# Mutating a nanobody against dual specificity phosphatase 28

Target, dual specificity phosphatase 28 from Sauria: MKLSILGLLGLESVTVADSLFISNSRSACCESLLSQERITFCINVSRQQPFPSFQQGQLLRIPVFDDPSEDLYKYFEHCSDAIEDTIQRGGNCLVYCKNGRSRSATICTAYLMKHQKLRLKDAFEIVKNARPMAEPNAGFWSQLQKYEDHLQRQQQRTLSSNTISHNKYIDSDYNVVKFL

Starting nanobody: QVQLQESGGGLVQAGGSLTLSCAVSGLTFSKYSMGWFRQAPGKEREFVAAIIVLVDTTYYTDSVKGRFTISRDNAKNTVFLQMNSLKPEDTAVYYCAALRFYSENRVGLPGAYDYWGQGTQVTVSS

Here is the predicted structure of the unmutated complex.
């Protein structure tokens, strides 16, 4: 059964365990939806969108406009960790903005990249499949690419640390010639 | 083990200024909201100011807006309260407190805070 456009309110799960959700502001302020999905932490990625009347959980505002010049990158690491902390404590998290298109999709993508160890394309494909209207603005997409590079450099440093103790050089493809 | 340690209290004349500091250890600073509360003799502990560290958003009780400024130094895990234009009614013991998570709806509620400092006396003479 198809819902009408006027009847399409909902929280879309972006995790297999139904632990992280994305929505617009109208759905986030529908308290029955939050109760149904047992939401315990709401992240409001906006300057002006309201919070739900939500007494059983935690509320956080990330105060940015949907504008390419806004800086979301500075929130990616700690916000992703806050989402993971909630999930590891048995709670469920909702990330929303006005339309559920750009700001919230950006934060959800960053979380999937860090904590599910996904490349940007694969992380965003999950978000896009859950919410077909997901579309970070061009500035936020560039910030996600920067975050992908950051996460890859961390992985590359770990690999280099594991191999450097006995080698004289390492080439650009991480291929190593041993000296014996 | 979490520890909060206030400093910078003292005696000051009306119209003067003080800066309170709260050194915090044993927690991940960016995961907390930090608050300042005060308690005058015979009164209940009341909210003064708070900061949600992750987003740098600040809150103030009406009686201190424009006079007090809460701030922080993440490198030193320290929260500050700059108090200007002090009045005798600002006389109280000032407490630093830490609230787990980013509870915008709870930053003004003393019962929501998980950790408390021992307090520092501020006395404003006429």
């Amino acid at each position: 059964m198809k819902l009408s456009i006027l009847g399409l309110l909902g929280l879309e799960s972006v995790t297999v365990a139904d632990s992280l959700f994305i929505s617009n502001s109208r759905s986030a302020c529908c308290e029955s939806l939050l109760s149904q999905e047992r939401i315990t932490f709401c992240i409001n990625v906006s300057r002006q969108q309201p919070f739900p009347s939500f007494q059983q959980g935690q509320l956080l505002r990330i105060p940015v406009f949907d504008d390419p010049s806004e800086d979301l990158y500075k929130y990616f690491e700690h916000c992703s960790d806050a989402i993971e902390d909630t999930i590891q404590r048995g709670g469920n998290c909702l990330v929303y903005c006005k339309n559920g298109r750009s700001r919230s999709a950006t934060i959800c993508t960053a979380y999937l990249m860090k904590h599910q160890k996904l490349r940007l394309k694969d992380a965003f494909e999950i978000v896009k499949n859950a919410r077909p209207m997901a579309e970070p603005n061009a500035g936020f997409w560039s910030q996600l690419q920067k975050y992908e590079d950051h996460l890859q450099r961390q992985q590359q440093r770990t690999l280099s640390s594991n191999t450097i103790s006995h080698n004289k050089y390492i080439d650009s493809d991480y291929n190593v010639v041993k000296f014996l | 083990q979490v520890q909060l340690q206030e400093s910078g209290g003292g005696l000051v004349q009306a119209g003067g200024s003080l800066t309170l500091s709260c050194a915090v250890s044993g927690l991940t600073f960016s995961k907390y909201s930090m608050g300042w509360f005060r308690q005058a003799p015979g009164k209940e502990r009341e909210f003064v100011a708070a900061i949600i560290v992750l987003v740098d958003t600040t809150y103030y009780t009406d009686s201190v807006k424009g006079r007090f400024t809460i701030s922080r130094d993440n490198a030193k895990n320290t929260v500050f309260l700059q108090m200007n234009s002090l009045k005798p009614e600002d006389t109280a013991v000032y407490y630093c407190a830490a609230l787990r998570f980013y509870s915008e709806n709870r930053v003004g509620l003393p019962g929501a805070y998980d950790y408390w400092g021992q307090g520092t006396q501020v006395t404003v003479s006429s």

The site of interest on the target combines strands (Phe41 and Gln58 through Ile62), helical surface (Tyr75, His78, Asp81, Ala82, Asp85 and Thr86) and loop residues (Phe51 and Phe54 through Gly57). All structures and binding effects here come from computation, not from measurement.

Residues are numbered sequentially along each chain, without an antibody numbering scheme. Each variant is made from, and compared with, the parent sequence, meaning the best design up to that point. The starting nanobody cannot be placed reliably on the target, so it offers no contacts to reason from.

## Val55 to Ile

Mutating Val55 to Ile, in the nanobody's CDR2 loop, is disfavored by the calculation. Isoleucine keeps the branched, hydrophobic character of valine and adds one carbon. Neither version has a dependable binding geometry, so contacts cannot explain the loss. Val55 stays.

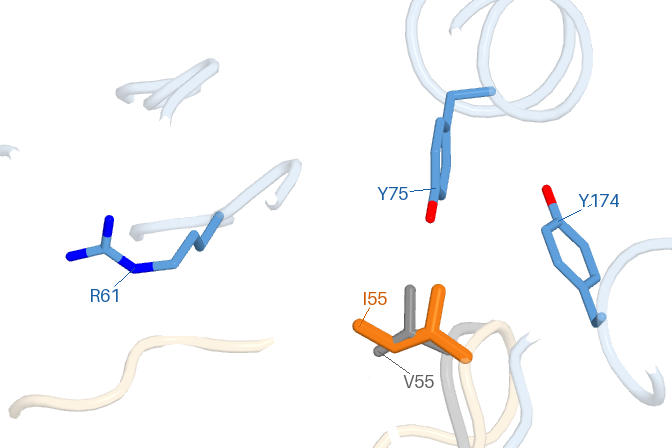
Val55 to Ile near target Arg61, Tyr75 and Tyr174, with the parent laid onto the variant's pose, the old side chain gray, the new one orange and target residues blue. The close-ups each come from a single predicted structure, whose polar contacts are dashed; some don't hold up in repeat predictions, and the text doesn't count them.

## Val55 to Met

With Val55 mutated to Met, the nanobody is predicted to bind worse. Methionine is also hydrophobic, but longer, unbranched and more flexible. The placement on the target remains uncertain, leaving the cause open, and the mutation is dropped.

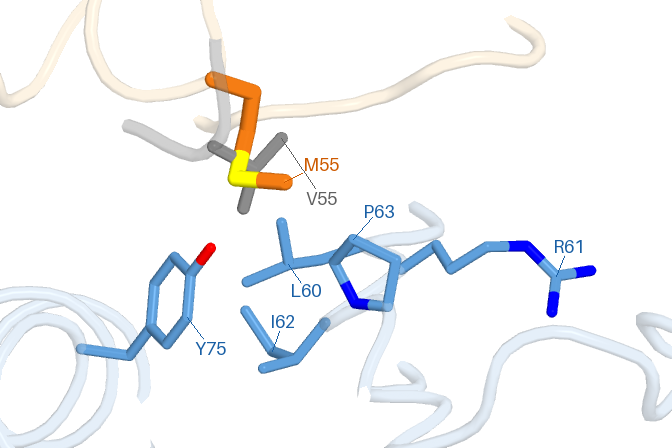
Val55 to Met, with target Leu60, Arg61, Ile62, Pro63 and Tyr75.

## Ser30 to Ala, Ser103 to Thr and Asn105 to Asp

This variant combines Ser30 to Ala in CDR1 with Ser103 to Thr and Asn105 to Asp in CDR3, and it is expected to be a weaker binder. The mutations remove a hydroxyl, add a methyl branch and introduce a negative charge, respectively. There is no trustworthy complex to inspect, and their effects cannot be separated. None is kept.

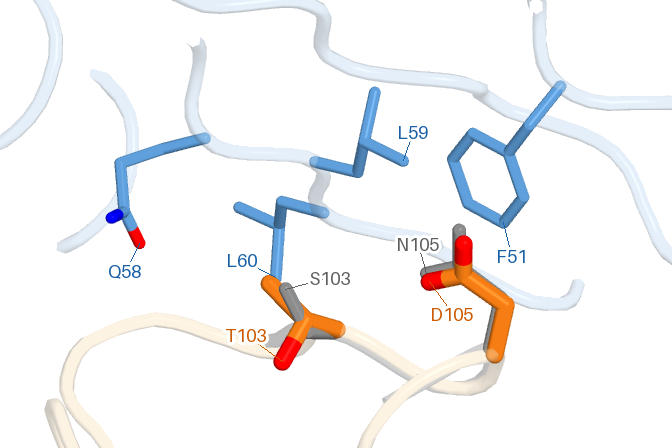
Asn105 to Asp and Ser103 to Thr near target Phe51, Gln58, Leu59 and Leu60, with the parent laid onto the variant's pose.

## Tyr102 to Arg

Tyr102 to Arg, in CDR3, is predicted to weaken binding. An aromatic ring gives way to a flexible, positively charged chain. The ring may be useful here, but that is only an inference while neither nanobody has a well-defined position on the target. The parent sequence keeps Tyr102.

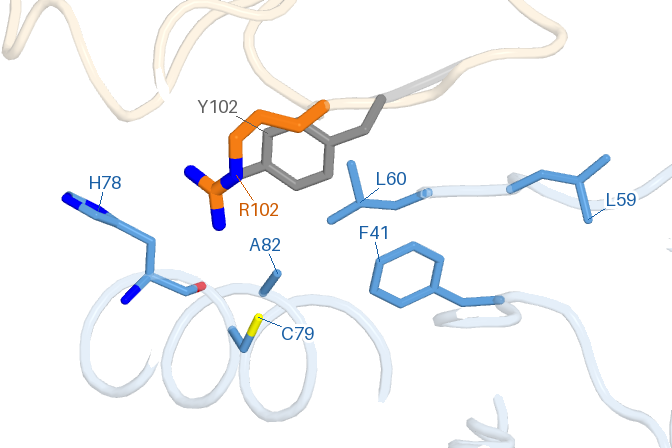
Tyr102 to Arg, with target Phe41, Leu59, Leu60, His78, Cys79 and Ala82.

## Phe101 to Glu

Mutating the neighboring CDR3 residue, Phe101 to Glu, gives a variant that the calculation disfavors. Glutamate replaces a large nonpolar surface with a charge that is costly to bury. This could account for the result, although the modelled complex is too uncertain to confirm it. Phe101 is retained.

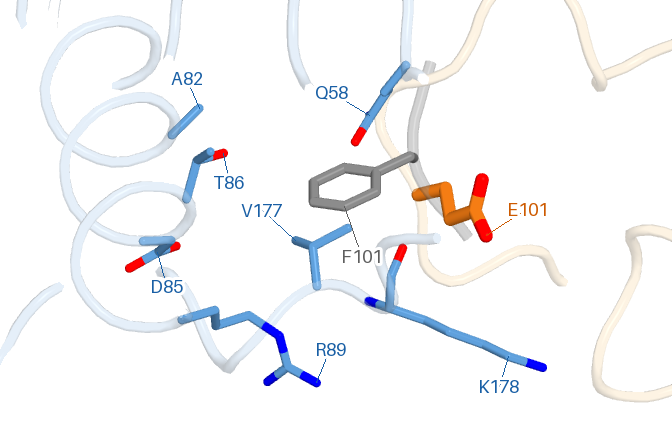
Phe101 to Glu among target residues including Gln58, Ala82, Asp85, Thr86 and Arg89.

## Arg106 to Gln

Arg106 to Gln, in CDR3, leaves predicted binding about the same. The side chain loses its positive charge but remains polar. This variant can be placed on the target, where its Gln106 only grazes target Gly57 and Gln58. The light contact comes with no clear advantage, so the parent sequence is unchanged.

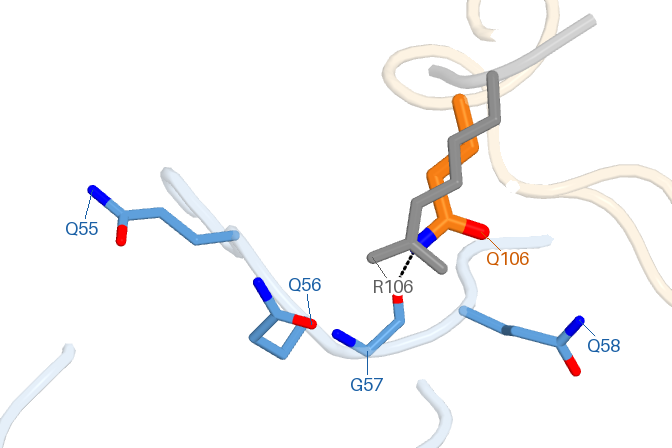
Arg106 to Gln beside target Gln55, Gln56, Gly57 and Gln58.

## Leu54 to Ile

With Leu54 mutated to Ile in CDR2, the nanobody is predicted to bind better. Whereas the parent has no reliable placement, the variant rests Ile54 against Tyr75 and His78 on the target's helical surface.

Leucine and isoleucine are isomers, so the difference is one of shape: the branch moves closer to the backbone. That shape may fit the target's aromatic rings better, or it may steady the CDR2 loop. Ile54 joins the parent sequence.

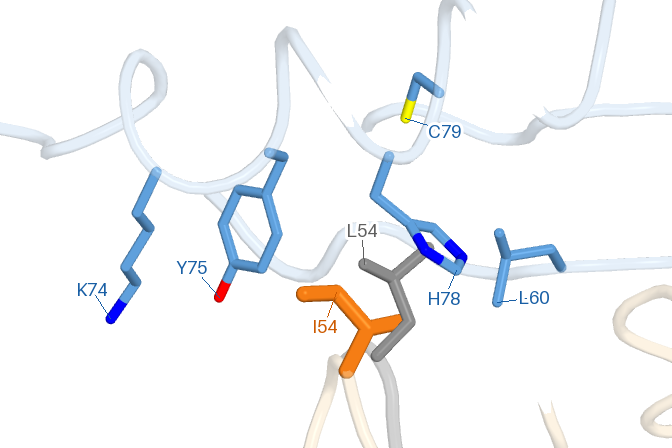
Leu54 to Ile, with target Leu60, Lys74, Tyr75, His78 and Cys79.

## Val55 to Met alongside Ile54

Val55 to Met, now made next to Ile54, is strongly disfavored by the calculation. In the parent, Val55 nestles against target Leu60, Ile62, Pro63 and Tyr75, a largely hydrophobic patch. With methionine, the nanobody no longer has a dependable position on the target.

Both isoleucine and methionine are larger than valine, and both are also disfavored in the starting nanobody. A reasonable inference is that this position has little room to spare, even for a nonpolar side chain. Val55 stays.

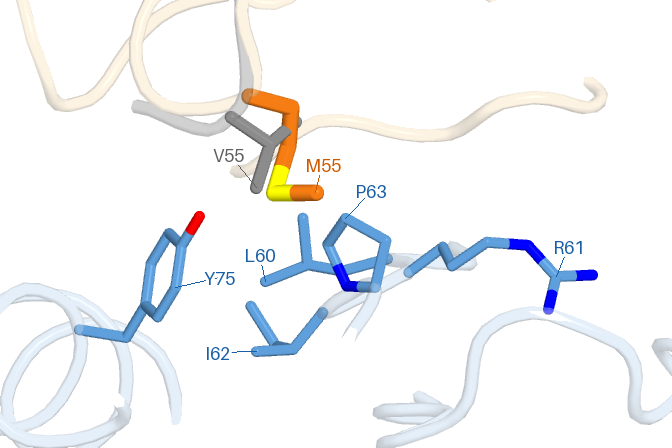
Val55 to Met in the Ile54 background, with target Leu60, Arg61, Ile62, Pro63 and Tyr75.

## Tyr102 to Trp

The Tyr102 to Trp variant is expected to bind about as well as the parent sequence. The nanobody's Tyr102 lies against target Leu60 and His78 and forms a hydrogen bond to that histidine. Tryptophan keeps the packing and reaches target Ala82, but gives up the hydrogen bond. Nanobody Val55 also loses its contact with target Leu60.

The gains and losses may roughly cancel, suggesting that either aromatic side chain suits this surface. Tyr102 remains.

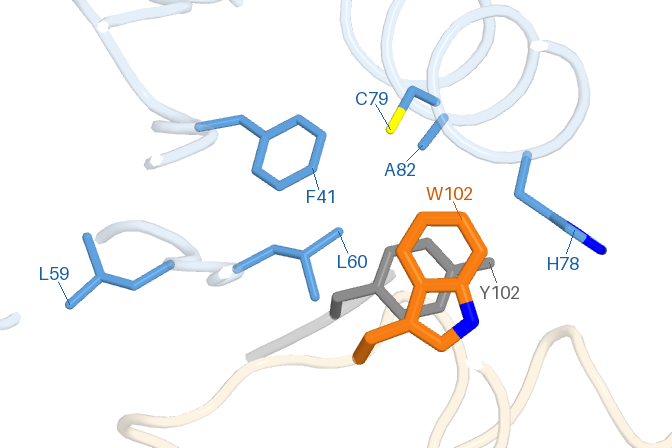
Tyr102 to Trp, with target Phe41, Leu59, Leu60, His78, Cys79 and Ala82.

## Glu104 to Asn

Glu104 to Asn, in CDR3, is neither favored nor disfavored by the calculation. The glutamate packs against target Phe51 and Leu59, and its backbone forms a hydrogen bond with the backbone of Leu59. Asparagine preserves that bond and the Phe51 contact, loses the packing against Leu59, and adds a hydrogen bond to the backbone of target Arg61. Nanobody Asn105 also gains one to the backbone of target Leu59.

Main-chain pairing with a strand does not require a particular side chain, which may explain the tolerance. The parent sequence keeps Glu104.

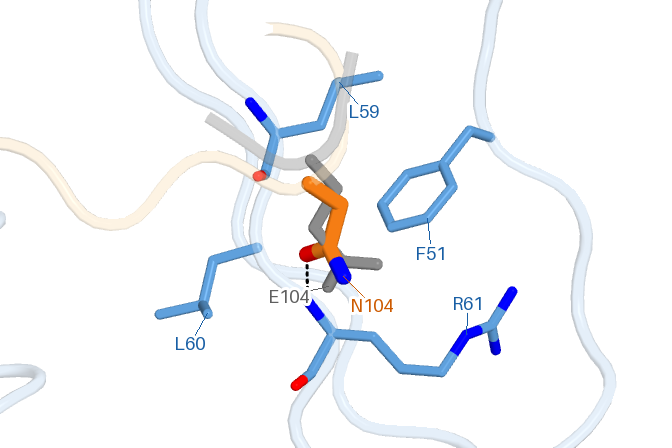
Glu104 to Asn beside target Phe51, Leu59, Leu60 and Arg61.

## Ser30 to Thr, Arg100 to Phe and Phe101 to Gly

Together, Ser30 to Thr in CDR1 and Arg100 to Phe and Phe101 to Gly in CDR3 give a variant predicted to bind far worse. In the parent, Ser30 just brushes target His78, Arg100 sits near the similarly charged target Arg89, and Phe101 leans on target Asp85. The variant cannot be positioned with any certainty.

Glycine at position 101 is a plausible cause, since it removes a packing ring and loosens the backbone, and glutamate there is disfavored too. No variant isolates it, however, so the other mutations may share the blame. All three are discarded.

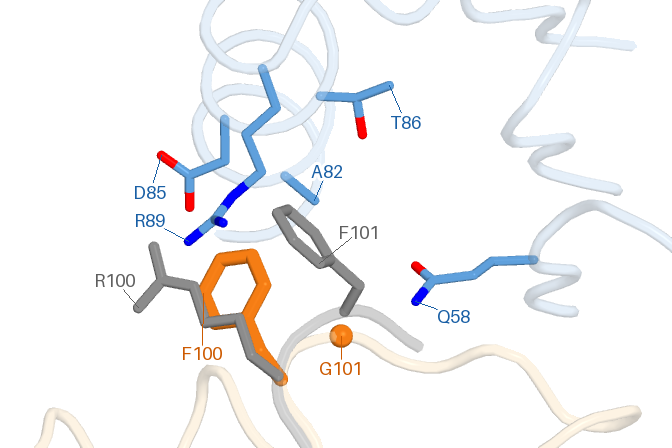
Phe101 to Gly and Arg100 to Phe near target Gln58, Ala82, Asp85, Thr86 and Arg89, with the variant laid onto the parent's pose.

## Ile52 to Pro

Mutating Ile52 to Pro in CDR2 is expected to give a much stronger binder. Ile52 makes only glancing contact with target Leu60, and proline has no persistent contact of its own. The larger changes occur elsewhere. Nanobody Arg100 forms a salt bridge with target Asp81, and nanobody Asn105 gains a hydrogen bond to the backbone of target Leu59. Meanwhile, nanobody Val55 stops packing against target Leu60, Ile62 and Pro63.

Proline restricts the backbone, so it may reshape CDR2 in a way that lets CDR3 seat better. A residue can thus matter greatly to a predicted interface without being part of it. Pro52 is carried forward with Ile54.

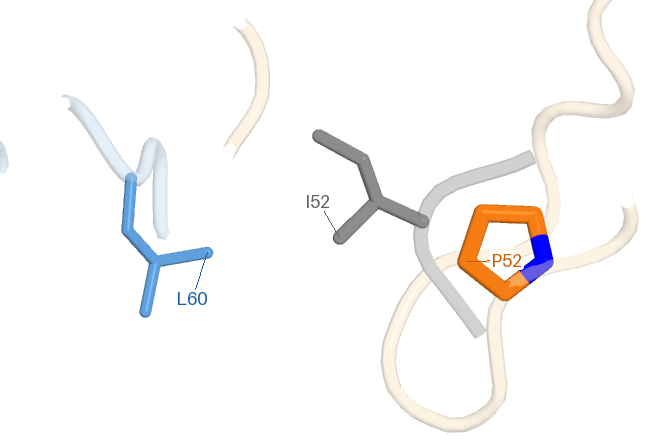
Ile52 to Pro, with target Leu60.

## Ser103 to Asn

Ser103 to Asn, in CDR3, is disfavored relative to the new parent sequence. Both side chains pack against target Gln58, so the contacts do not explain the difference. Possibly the larger amide sheds water without finding a hydrogen-bond partner in return. The mutation is not kept.

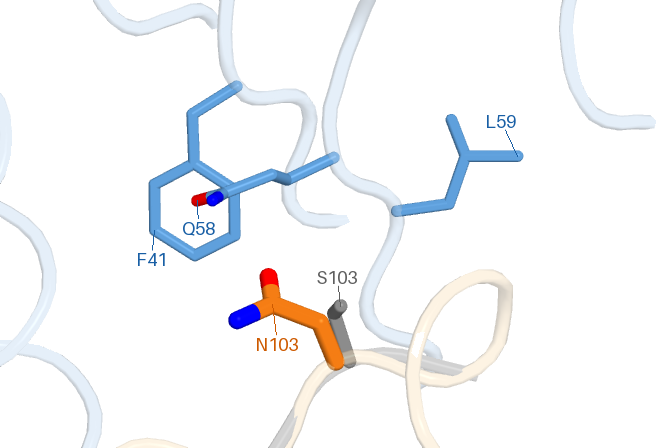
Ser103 to Asn near target Phe41, Gln58 and Leu59.

## Arg100 to Gln

Changing Arg100 to Gln in CDR3 makes little difference to predicted binding. The salt bridge to target Asp81 disappears, and glutamine merely skims target His78.

An exposed ion pair competes with water and often contributes less than its appearance suggests. The result also argues that this salt bridge is not the main source of the gain from Pro52. Arg100 stays in the parent sequence.

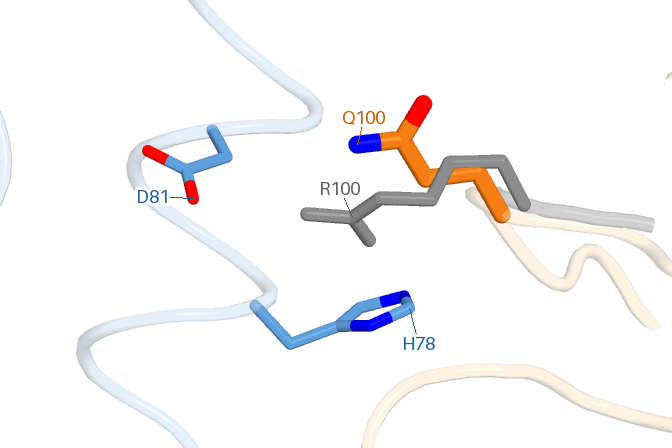
Arg100 to Gln, with target His78 and Asp81.

## Tyr102 to Ile

The Tyr102 to Ile variant is expected to be a weaker binder. Tyrosine packs against target Leu60, which the shorter isoleucine scarcely reaches. Nanobody Phe101 picks up a contact with target His78, but this apparently does not compensate.

With tryptophan tolerated and both arginine and isoleucine disfavored, position 102 seems to need a broad aromatic ring more than hydrophobicity alone. Tyr102 is retained.

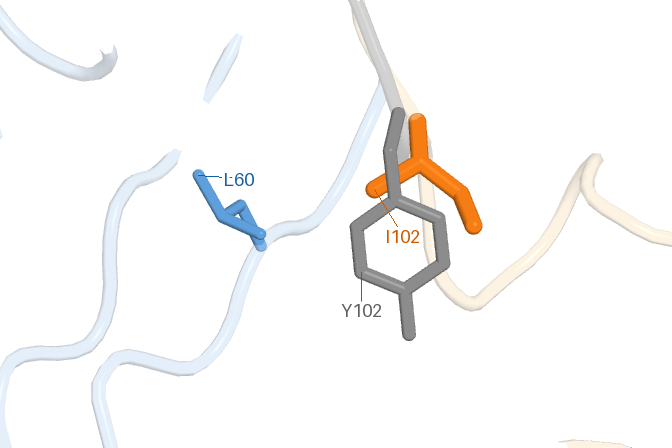
Tyr102 to Ile beside target Leu60.

## Ser30 to Glu, Ser103 to Tyr and Gly111 to Ser

Ser30 to Glu in CDR1, combined with Ser103 to Tyr and Gly111 to Ser in CDR3, is favored by the calculation. Nanobody positions 30 and 111 have no lasting contact with the target before or after. Tyr103 keeps the serine's contact with target Gln58 and extends to target Phe41. Nanobody Arg106 trades its packing against target Gln58 for a hydrogen bond to the backbone of target Gly57.

The new aromatic contact is the most visible explanation, and it offers something that asparagine at position 103 does not. Still, the mutations arrive together, and Pro52 shows that residues away from the contact surface can matter, so none can be credited alone. All three are kept.

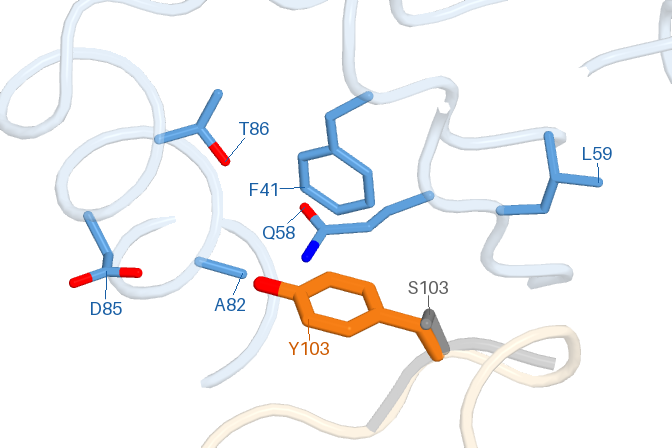
Ser103 to Tyr, with target Phe41, Gln58, Leu59, Ala82, Asp85 and Thr86.

## The resulting nanobody

The best design overall: QVQLQESGGGLVQAGGSLTLSCAVSGLTFEKYSMGWFRQAPGKEREFVAAIPVIVDTTYYTDSVKGRFTISRDNAKNTVFLQMNSLKPEDTAVYYCAALRFYYENRVGLPSAYDYWGQGTQVTVSS

It carries Ser30 to Glu, Ile52 to Pro, Leu54 to Ile, Ser103 to Tyr and Gly111 to Ser. It is predicted to bind far better than the starting nanobody, and its modelled interface is well defined.

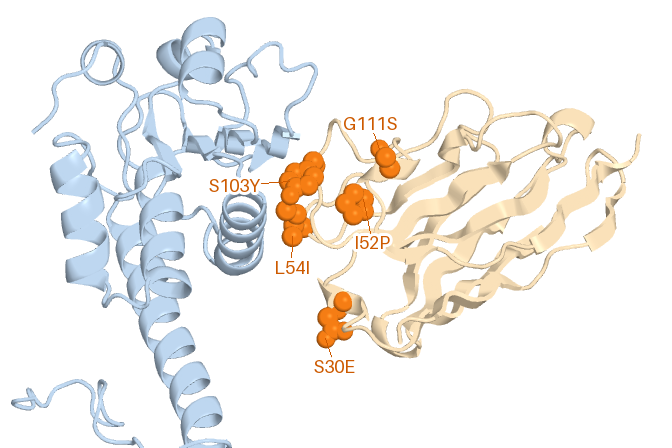
The whole final complex, with the target pale blue, the nanobody pale orange and the side chains that differ from the start as orange spheres.

## What the predictions favor against this target

The predictions favor nonpolar and aromatic packing across the target's helical and strand surfaces. In CDR2, Ile54 meets target Leu60, Tyr75 and His78 and is preferred over leucine, while Pro52 appears to help indirectly through loop shape. In CDR3, Phe101 lies over target Asp81, Ala82 and Asp85, Tyr102 covers target Leu60, and Tyr103 meets target Phe41 and Gln58. The case for an aromatic ring is clearest at position 102, and at position 103 it rests on a combined mutation.

The next stretch of CDR3 supplies hydrogen bonds to the target's backbone. Nanobody Glu104 bonds to target Leu59 and Arg61 while packing against Phe51, nanobody Asn105 bonds to target Gly57 and Leu59, and nanobody Arg106 bonds to target Gln56 and Gly57. Polar residues suit this stretch, but charge seems secondary. Neutral amides are tolerated at positions 104 and 106 in the backgrounds tried, and also at position 100 despite its salt bridge to target Asp81.

The calculations argue against enlarging nanobody Val55, removing the ring from position 101 or 102, and placing asparagine at position 103. They favor a compact, conformationally restrained CDR2 beside a CDR3 that presents aromatic rings and then follows the target's backbone with hydrogen bonds.